Antibody Fv design against a STAS/SEC14 domain-containing protein

The target was a STAS/SEC14 domain-containing protein from Flavobacteriia: MINQLESKKENTLIYEFSEFITQYDIKKIEKDIEKVLKNRDKVNLMLYVHVEGENIASFVEEFRAGIKYWNKLNKIAYIGKKEKWARWVVIDNFFTKFKEKYFELDDIERAWKWLNE

The starting Fv, with its heavy chain (HC) and light chain (LC) each numbered sequentially, was: VH: EVQLQESGPSLVKPSQTLSLTCSVTGDSIKDNAWSWIRKFPGNKLEYMGYINWEGKTYYHPSLKSRISITRDTSKNQHYLQLSSVTTEDTATYYCANGPLDYWGEGTLVTVSA VL: DIVLTQSPATLSVTPGDSVSLSCRASQSVRRYLHWYQQKSHESPRLLIKYAKTLESGIPSRFSGSGSGTDFTLSINSVETEDFGMYFCQQSINRSGTFGGGTKLEIK

Predicted starting complex, target first:
Amino acid sequence: MINQLESKKENTLIYEFSEFITQYDIKKIEKDIEKVLKNRDKVNLMLYVHVEGENIASFVEEFRAGIKYWNKLNKIAYIGKKEKWARWVVIDNFFTKFKEKYFELDDIERAWKWLNE
Amino acid sequence: EVQLQESGPSLVKPSQTLSLTCSVTGDSIKDNAWSWIRKFPGNKLEYMGYINWEGKTYYHPSLKSRISITRDTSKNQHYLQLSSVTTEDTATYYCANGPLDYWGEGTLVTVSA
Amino acid sequence: DIVLTQSPATLSVTPGDSVSLSCRASQSVRRYLHWYQQKSHESPRLLIKYAKTLESGIPSRFSGSGSGTDFTLSINSVETEDFGMYFCQQSINRSGTFGGGTKLEIK
């Protein structure tokens, strides 16, 4: 289930997921991206993902496979539990058009610093 | 729209260094990632390596000792160097973006004495 | 090293036939498997990304299926413009391995 959170930056959309990501969730994100693009050239995403184990891998795969705005996305911060996230974000990142980085739940300030660089 | 164009010599002698340039228009190379791929006679493709927006490189393990990928963001160009070439390096060389959805036209490089 | 094995090496068909091309990985690549077409005298073109996602602008007669180690590219009702080489490619690791290709040719 996707839940959109309030963002302190107009060019950054924030979502929270307690489960897997669906095509319907991706379509919602794409609609929100379209609204931001009315006034901005690029969009950042911050994704809080409360899944573990193999569900982390599946989440990253579904998001990468489904999202269409590759040339309008700049940076994507994945926020989750400390563990195997870095591996799954680094895999394939050499072949994506947007920049992706993993951050821990208790390190959100660094995520914002990176998004604003 | 993004366009890529390879340039460099079409003939290189064995033991020399093959040097190719990829010129990019329609986007800045500074904020993107860029790849080199080659196609051998017999239609075999080999992914050679990658340079990302931080300047970090990743090379195919079989080429690691001979390959260098660099960039010049002021010229919007990235470069391939392959040292100590042999006739087995004869191929059509392509540059592409990170996702491999934009490719250059390719340039045939022949390695011959 | 991840090896991608494509079969058949050559497939001779008549326009209008439906075909399936196989790509098998020596170890799981999960969903990180992509399909490319290369026609004579052209550069490769991305058809399918992440095993089954059709790239923008690619006709719907192309479809992809599979995950893990076994993957299929299907072409429903081959058209004359579809003849050429087809390659699979994995992106689960930095080797970025391509398969050996399948040549689709007119019978």
């Amino acid at each position: 289930m996707i839940n959109q959170l309030e963002s302190k930056k107009e060019n950054t959309l924030i979502y929270e997921f307690s489960e897997f990501i669906t095509q319907y969730d991706i379509k919602k994100i794409e609609k929100d991206i379209e609204k931001v693009l009315k006034n901005r050239d690029k969009v950042n995403l911050m994704l809080y993902v409360h899944v573990e184990g193999e569900n982390i891998a599946s989440f990253v795969e579904e998001f990468r496979a489904g999202i269409k705005y590759w040339n309008k996305l700049n940076k994507i911060a994945y926020i989750g539990k400390k563990e195997k996230w870095a591996r799954w974000v680094v895999i394939d990142n050499f072949f994506t058009k947007f920049k992706e980085k993993y951050f821990e739940l208790d390190d959100i300030e660094r995520a914002w610093k990176w998004l604003n660089e | 729209e993004v366009q890529l164009q390879e340039s460099g010599p079409s003939l290189v002698k064995p033991s020399q260094t093959l040097s190719l340039t990829c010129s990019v228009t329609g986007d800045s190379i500074k904020d993107n990632a860029w790849s080199w791929i080659r196609k051998f006679p017999g239609n075999k493709l080999e992914y050679m390596g990658y340079i990302n927006w931080e300047g970090k490189t990743y090379y195919h393990p079989s080429l690691k000792s001979r390959i260098s990928i660099t960039r010049d963001t002021s010229k919007n160009q990235h470069y391939l160097q392959l040292s100590s070439v042999t006739t087995e390096d004869t191929a059509t060389y392509y540059c592409a973006n990170g996702p491999l959805d934009y490719w250059g036209e390719g340039t045939l490089v022949t390695v011959s004495a | 090293d991840i090896v991608l094995t494509q079969s058949p090496a050559t497939l001779s068909v008549t326009p209008g036939d439906s075909v399936s091309l196989s790509c098998r990985a020596s170890q799981s690549v999960r969903r990180y498997l992509h399909w490319y077409q290369q026609k004579s005298h052209e550069s490769p073109r991305l058809l399918i990304k992440y095993a089954k996602t059709l790239e923008s602008g690619i006709p719907s007669r192309f479809s992809g299926s599979g995950s893990g180690t076994d993957f299929t590219l299907s072409i429903n009702s081959v058209e004359t413009e579809d003849f050429g080489m087809y390659f699979c490619q994995q992106s689960i690791n930095r080797s970025g391995t391509f398969g050996g290709g399948t040549k689709l040719e007119i019978k």

All structures and outcomes here were predicted rather than measured, and real binding may differ.

The first candidate combined LC p.Tyr50Pro in CDR-L2 with LC p.Ser91Asn in CDR-L3, and its predicted binding was greatly reduced. In the starting design, LC Tyr50 lay against target Arg64, Ala65 and Trp70, and LC Ser91 against target Phe95. The variant could not be placed reliably on the target. Proline removed a broad aromatic surface and may have distorted the loop, but the two changes were not separated.

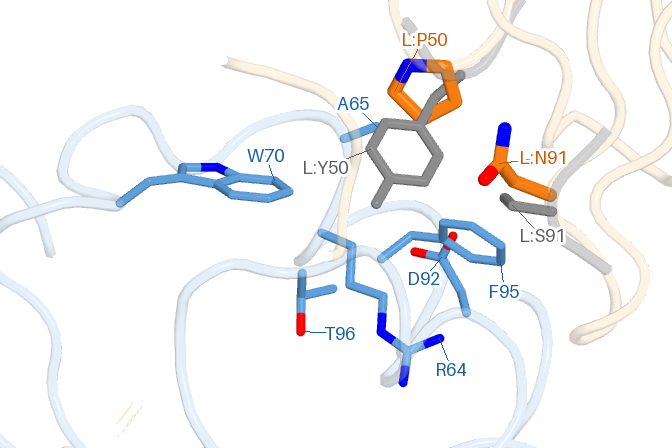
LC p.Tyr50Pro and p.Ser91Asn overlaid on the earlier pose near target Arg64, Trp70 and Phe95, with old side chains gray, new ones orange and target residues blue. In every panel, a dashed line is a polar contact in that particular model; the text goes by what most predictions agree on, which may be fewer bonds.

HC p.Tyr50Phe in CDR-H2 and HC p.Gly98Ile in CDR-H3 came next, and together were expected to help. HC residue 50 kept its contact with target Phe94 without the hydroxyl. Where glycine had only grazed target Phe94 and Phe95, isoleucine packed against both. The pose shifted, bringing LC His34 and Leu46 onto target Phe95, while HC Tyr47 gained contact with target Phe94 and LC Arg94 lost it. Better burial of the two rings was a plausible cause, and this candidate became the running best.

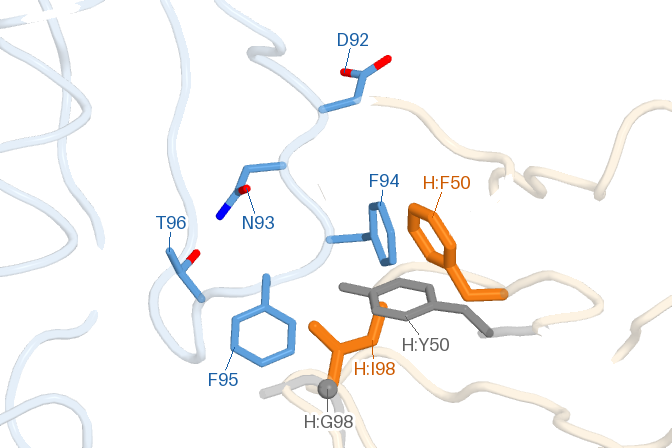
HC p.Tyr50Phe and p.Gly98Ile beside target Asp92 through Thr96.

Pairing HC p.Tyr58His in CDR-H2 with HC p.Pro99Phe in CDR-H3 was expected to give a much weaker binder. HC Tyr58 had touched and hydrogen-bonded to target Asp92, while HC Pro99 nestled among target Trp70, Phe95, Thr96 and Lys97. No dependable pose emerged afterwards. Phenylalanine may have been too large for the proline's niche, or the shorter histidine may have missed the aspartate.

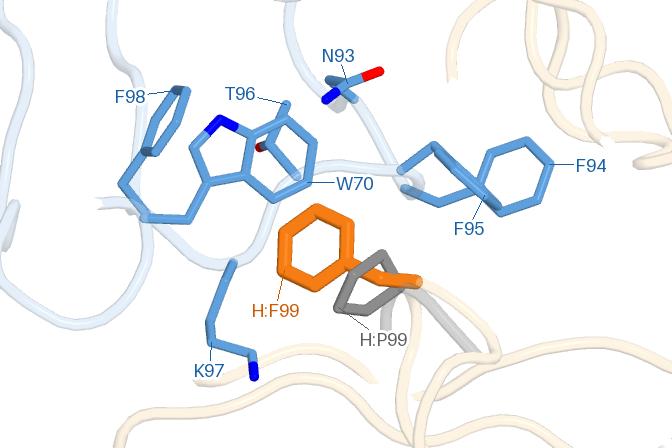
HC p.Pro99Phe overlaid on the earlier pose near target Trp70, Phe95, Thr96 and Lys97.

With HC p.Tyr102His in CDR-H3 and LC p.Ser91Ile, predicted binding was reduced. HC Tyr102 had merely brushed target Lys97, and histidine made no lasting contact. LC Ser91 had touched both target Phe94 and Phe95, whereas isoleucine reached only Phe95. The salt bridge from HC Asp31 to target Lys99 also disappeared. Crowding beside the rings was possible, though this pair alone could not establish it.

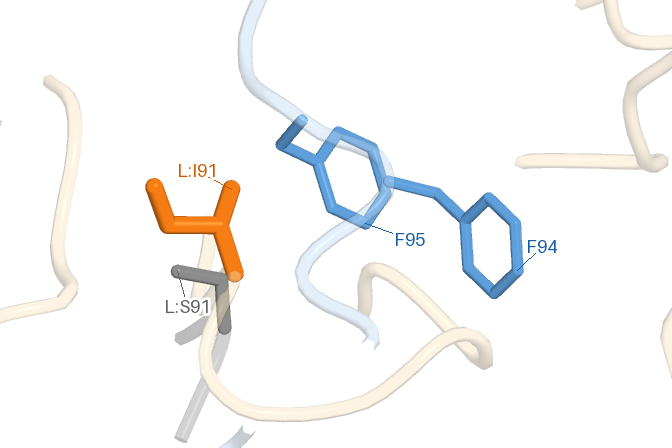
LC p.Ser91Ile beside target Phe94 and Phe95.

HC p.Ile98Glu, together with LC p.Thr53Val in CDR-L2, was expected to hurt badly. The isoleucine had covered target Phe94 and Phe95, and the threonine had hydrogen-bonded to the backbone of target Ala65. The new complex was too uncertain for its contacts to be read. Burying a charge against aromatic rings is costly, and valine lacks threonine's hydroxyl, so either change could have contributed.

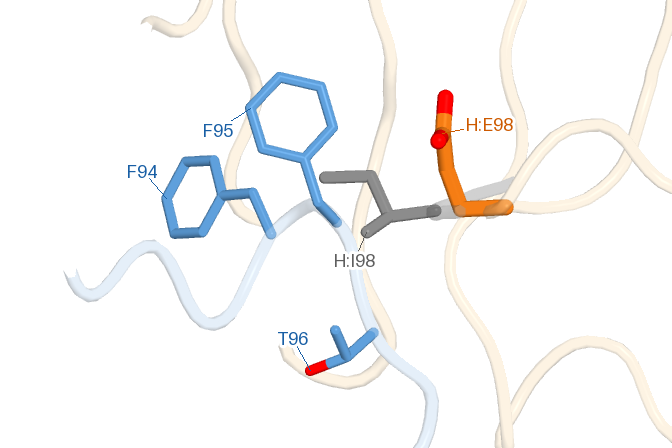
HC p.Ile98Glu near target Phe94, Phe95 and Thr96.

HC p.Ala33Ser in CDR-H1 improved predicted binding. Neither alanine nor serine touched the target consistently, so direct contacts did not explain the gain. Elsewhere, HC Asn52 formed a hydrogen bond to target Asp92, HC Phe50 met target Asn93, and HC Leu100 met target Phe94. LC Lys49 left target Trp70, and LC Arg94 lost a salt bridge to target Asp92. The serine may have adjusted the neighbouring loops, and it was carried into the running best.

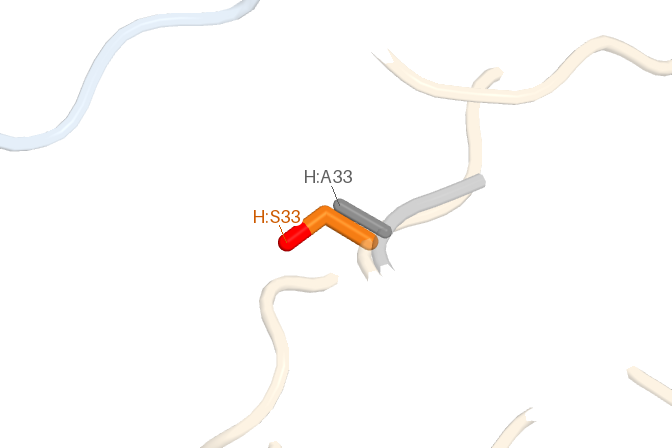
HC p.Ala33Ser, with no target residue close enough to draw.

At the adjacent position, HC p.Asn32Gln left predicted binding essentially unchanged. Neither amide engaged the target steadily, so the extra methylene apparently had little to offer. The change was not kept.

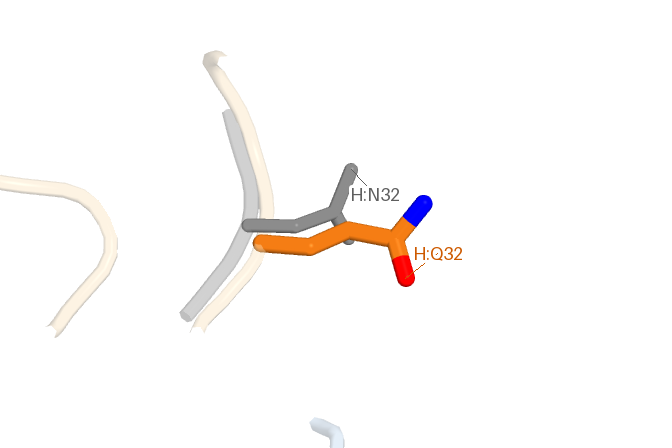
HC p.Asn32Gln, with no target residue within drawing range.

Combining HC p.Asn32Gln with HC p.Ile98Asp greatly reduced predicted binding. The glutamine again stayed clear of the target and had been neutral alone, which pointed to the aspartate. HC Asp98 still touched target Phe94 and even added a hydrogen bond to the backbone of target Phe95, but HC Tyr58 lost its bond to target Asp92. The new bond probably could not repay the cost of stripping water from a carboxylate in such a hydrophobic spot.

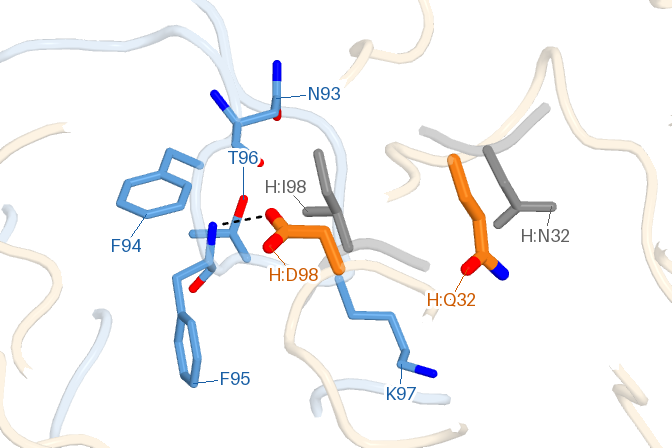
HC p.Ile98Asp and p.Asn32Gln, shown with target Asn93 through Lys97.

The candidate carrying LC p.Tyr32Ile in CDR-L1 was expected to be a far weaker binder. Tyrosine had done two jobs on a target helix, resting against Glu61 and hydrogen-bonding to Arg64. Isoleucine preserved the packing but had no polar group for the bond. Heavy-chain contacts with target Asp92, Asn93 and Phe94 were lost too, suggesting that the tyrosine helped orient the whole Fv.

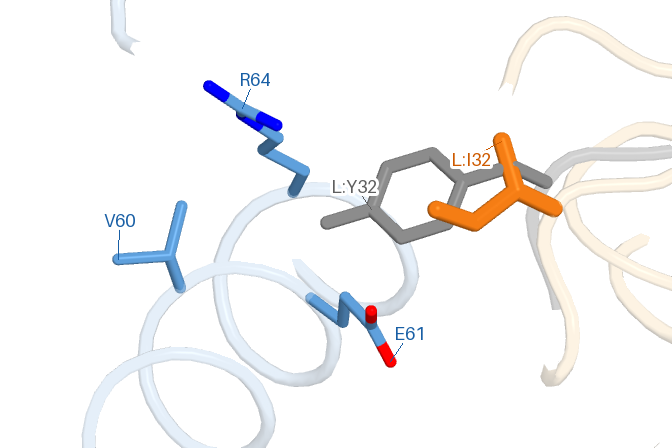
LC p.Tyr32Ile beside target Val60, Glu61 and Arg64.

Tried on its own, LC p.Ser91Ile was expected to hurt. As before, isoleucine kept contact with target Phe95 but gave up Phe94, and this time HC Asn52 and Tyr58 lost their hydrogen bonds to target Asp92. Although more hydrophobic than serine, the branched side chain seemed to fit poorly and may have nudged the target loop aside.

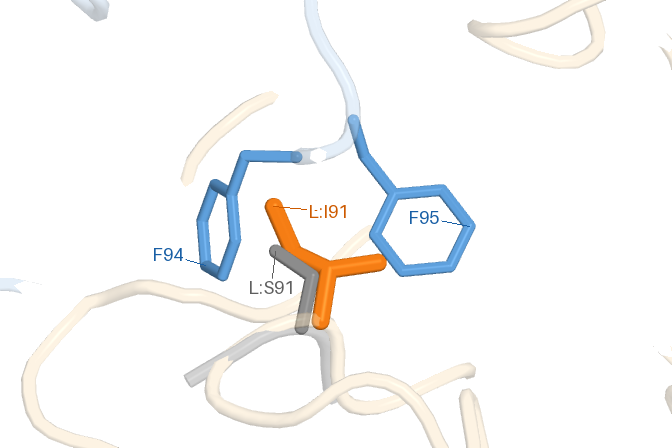
LC p.Ser91Ile with the rings of target Phe94 and Phe95.

For HC p.Asp31Thr in CDR-H1 with HC p.Asp101Thr in CDR-H3, predicted binding was sharply reduced. HC Asp31 had formed a salt bridge with target Lys99, and neutral threonine offered no contact in its place. HC residue 101 had no stable target contact in either form. The bridge from HC Glu54 to target Lys101 went as well. Lost charge pairing was the most visible explanation, but a structural role for HC Asp101 remained possible.

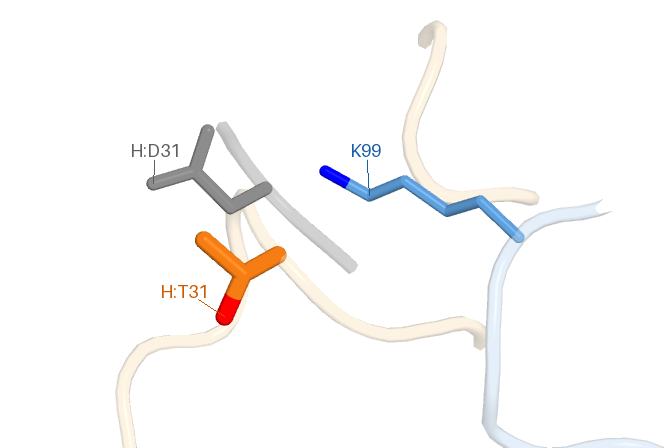
HC p.Asp31Thr near target Lys99.

LC p.His34Gln in CDR-L1 was expected to yield a weaker binder. Both side chains touched target Phe95, but LC Leu46 came away from that ring and HC Leu100 from target Phe94. Gains elsewhere, including a salt bridge from LC Arg94 to target Asp92, did not compensate. The flat histidine ring may have shaped the pocket better than flexible glutamine.

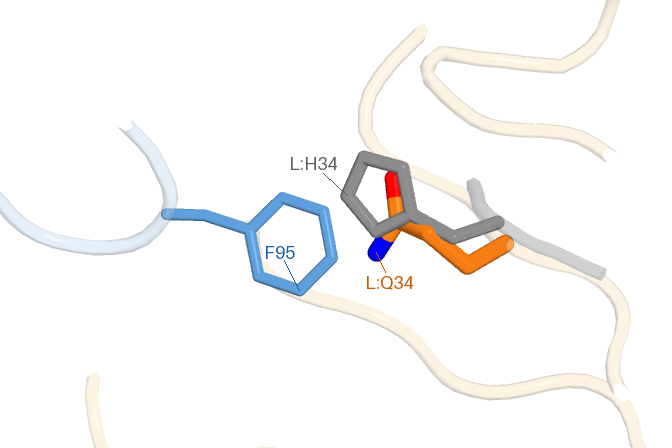
LC p.His34Gln beside target Phe95.

Two CDR-L3 changes, LC p.Ser91Arg and LC p.Arg94Asp, together reduced predicted binding. LC Arg91 lay against target Phe94 and hydrogen-bonded to its backbone, but lacked the serine's contact with target Phe95. LC Arg94 had touched target Val90 and bonded to the backbone of target Asp92, whereas aspartate only skimmed target Phe94. Bulk at the first position or a short, negative side chain at the second could have been responsible.

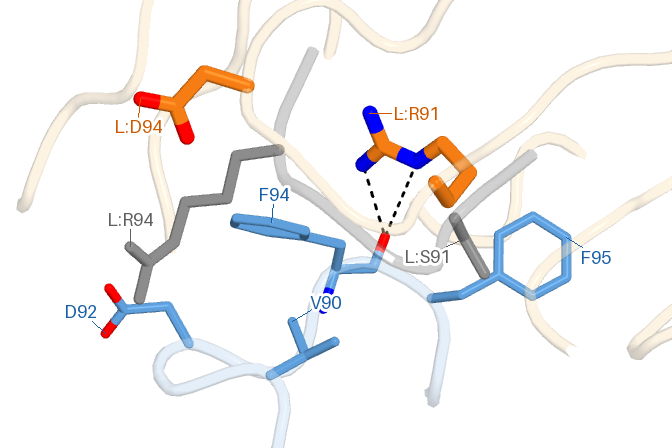
LC p.Ser91Arg and p.Arg94Asp with target Val90, Asp92, Phe94 and Phe95.

Also in CDR-L3, LC p.Gln89Leu was expected to help. Leucine met target Phe94 as glutamine had, but presented hydrocarbon in place of a polar amide, which probably suited the ring better. Around target Phe95, HC Ile98 regained contact, while HC Leu100 lost its contact and LC Tyr50 lost a hydrogen bond to the target backbone. This candidate became the running best.

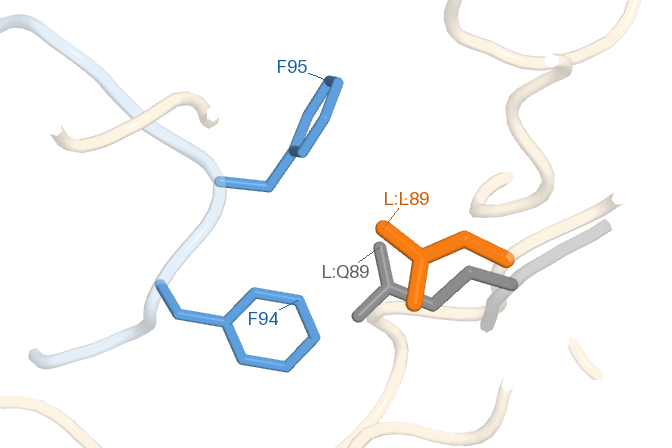
LC p.Gln89Leu beside target Phe94 and Phe95.

With the reversion HC p.Phe50Tyr, predicted binding was about the same. Tyrosine retained contact with target Phe94 but not Asn93, and HC Tyr58 let go of target Asp92. Either ring thus seemed acceptable, suggesting that HC p.Gly98Ile had supplied most of the earlier joint gain, although the background now differed. HC Phe50 stayed.

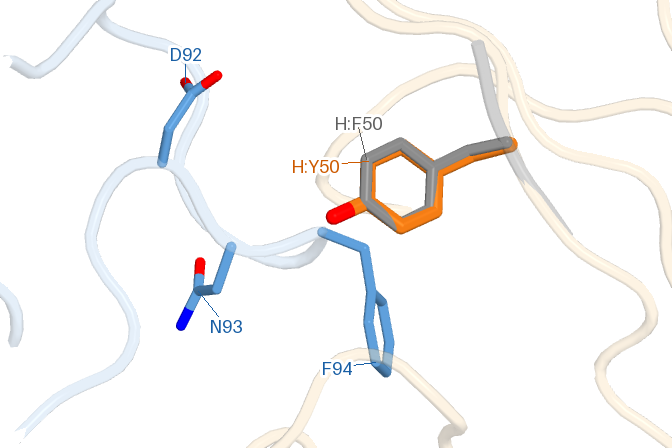
HC p.Phe50Tyr near target Asp92, Asn93 and Phe94.

HC p.Asn32Gln was then tried on the current running best and was expected to make no appreciable difference. Once more, neither side chain held a contact with the target, and asparagine was retained.

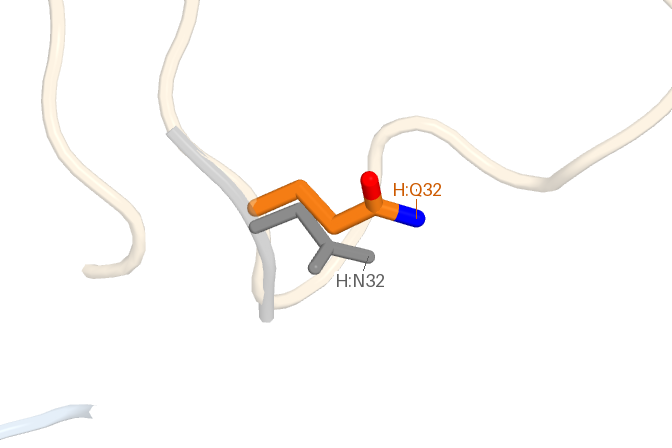
HC p.Asn32Gln, with no target residue near enough to show.

The best design overall carried HC p.Ala33Ser, HC p.Tyr50Phe, HC p.Gly98Ile and LC p.Gln89Leu. It had a confidently modelled interface and was expected to be a much stronger binder than the start. Its sequence was: VH: EVQLQESGPSLVKPSQTLSLTCSVTGDSIKDNSWSWIRKFPGNKLEYMGFINWEGKTYYHPSLKSRISITRDTSKNQHYLQLSSVTTEDTATYYCANIPLDYWGEGTLVTVSA VL: DIVLTQSPATLSVTPGDSVSLSCRASQSVRRYLHWYQQKSHESPRLLIKYAKTLESGIPSRFSGSGSGTDFTLSINSVETEDFGMYFCLQSINRSGTFGGGTKLEIK

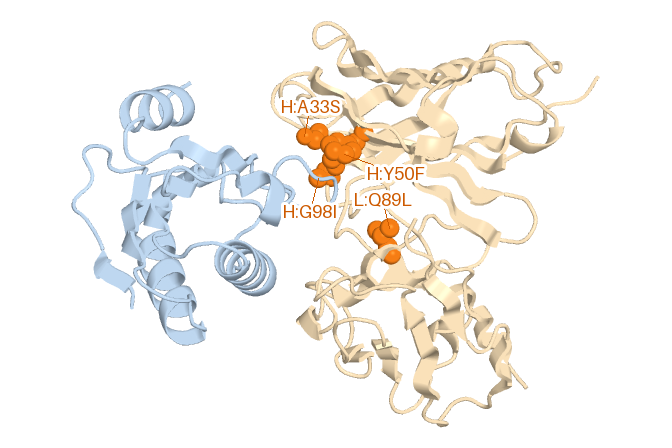
The whole final complex, with the target pale blue, the binder pale orange and the side chains that differ from the start as orange spheres.

Above all, the predictions favored a close-fitting, largely hydrophobic pocket around target Phe94 and Phe95. That meant isoleucine at HC 98, leucine at LC 89, either phenylalanine or tyrosine at HC 50, histidine rather than glutamine at LC 34, and a small serine at LC 91. Outside the pocket, they favored LC Tyr32 against target Glu61 and Arg64, and serine at HC 33, apparently for an indirect effect.

The best model also paired HC Asp31 and Glu54 with target Lys99 and Lys101, and LC Arg30 and Arg31 with the acidic patch of target Glu54, Glu61 and Glu62. HC Pro99 and LC Tyr50 met target Trp70, while HC Tyr58 and LC Arg94 held target Asp92. These looked worth preserving, though none was changed alone. The predictions argued against an acidic residue at HC 98, added bulk at LC 91, and trading hydrophobic fit around the two rings for an extra hydrogen bond.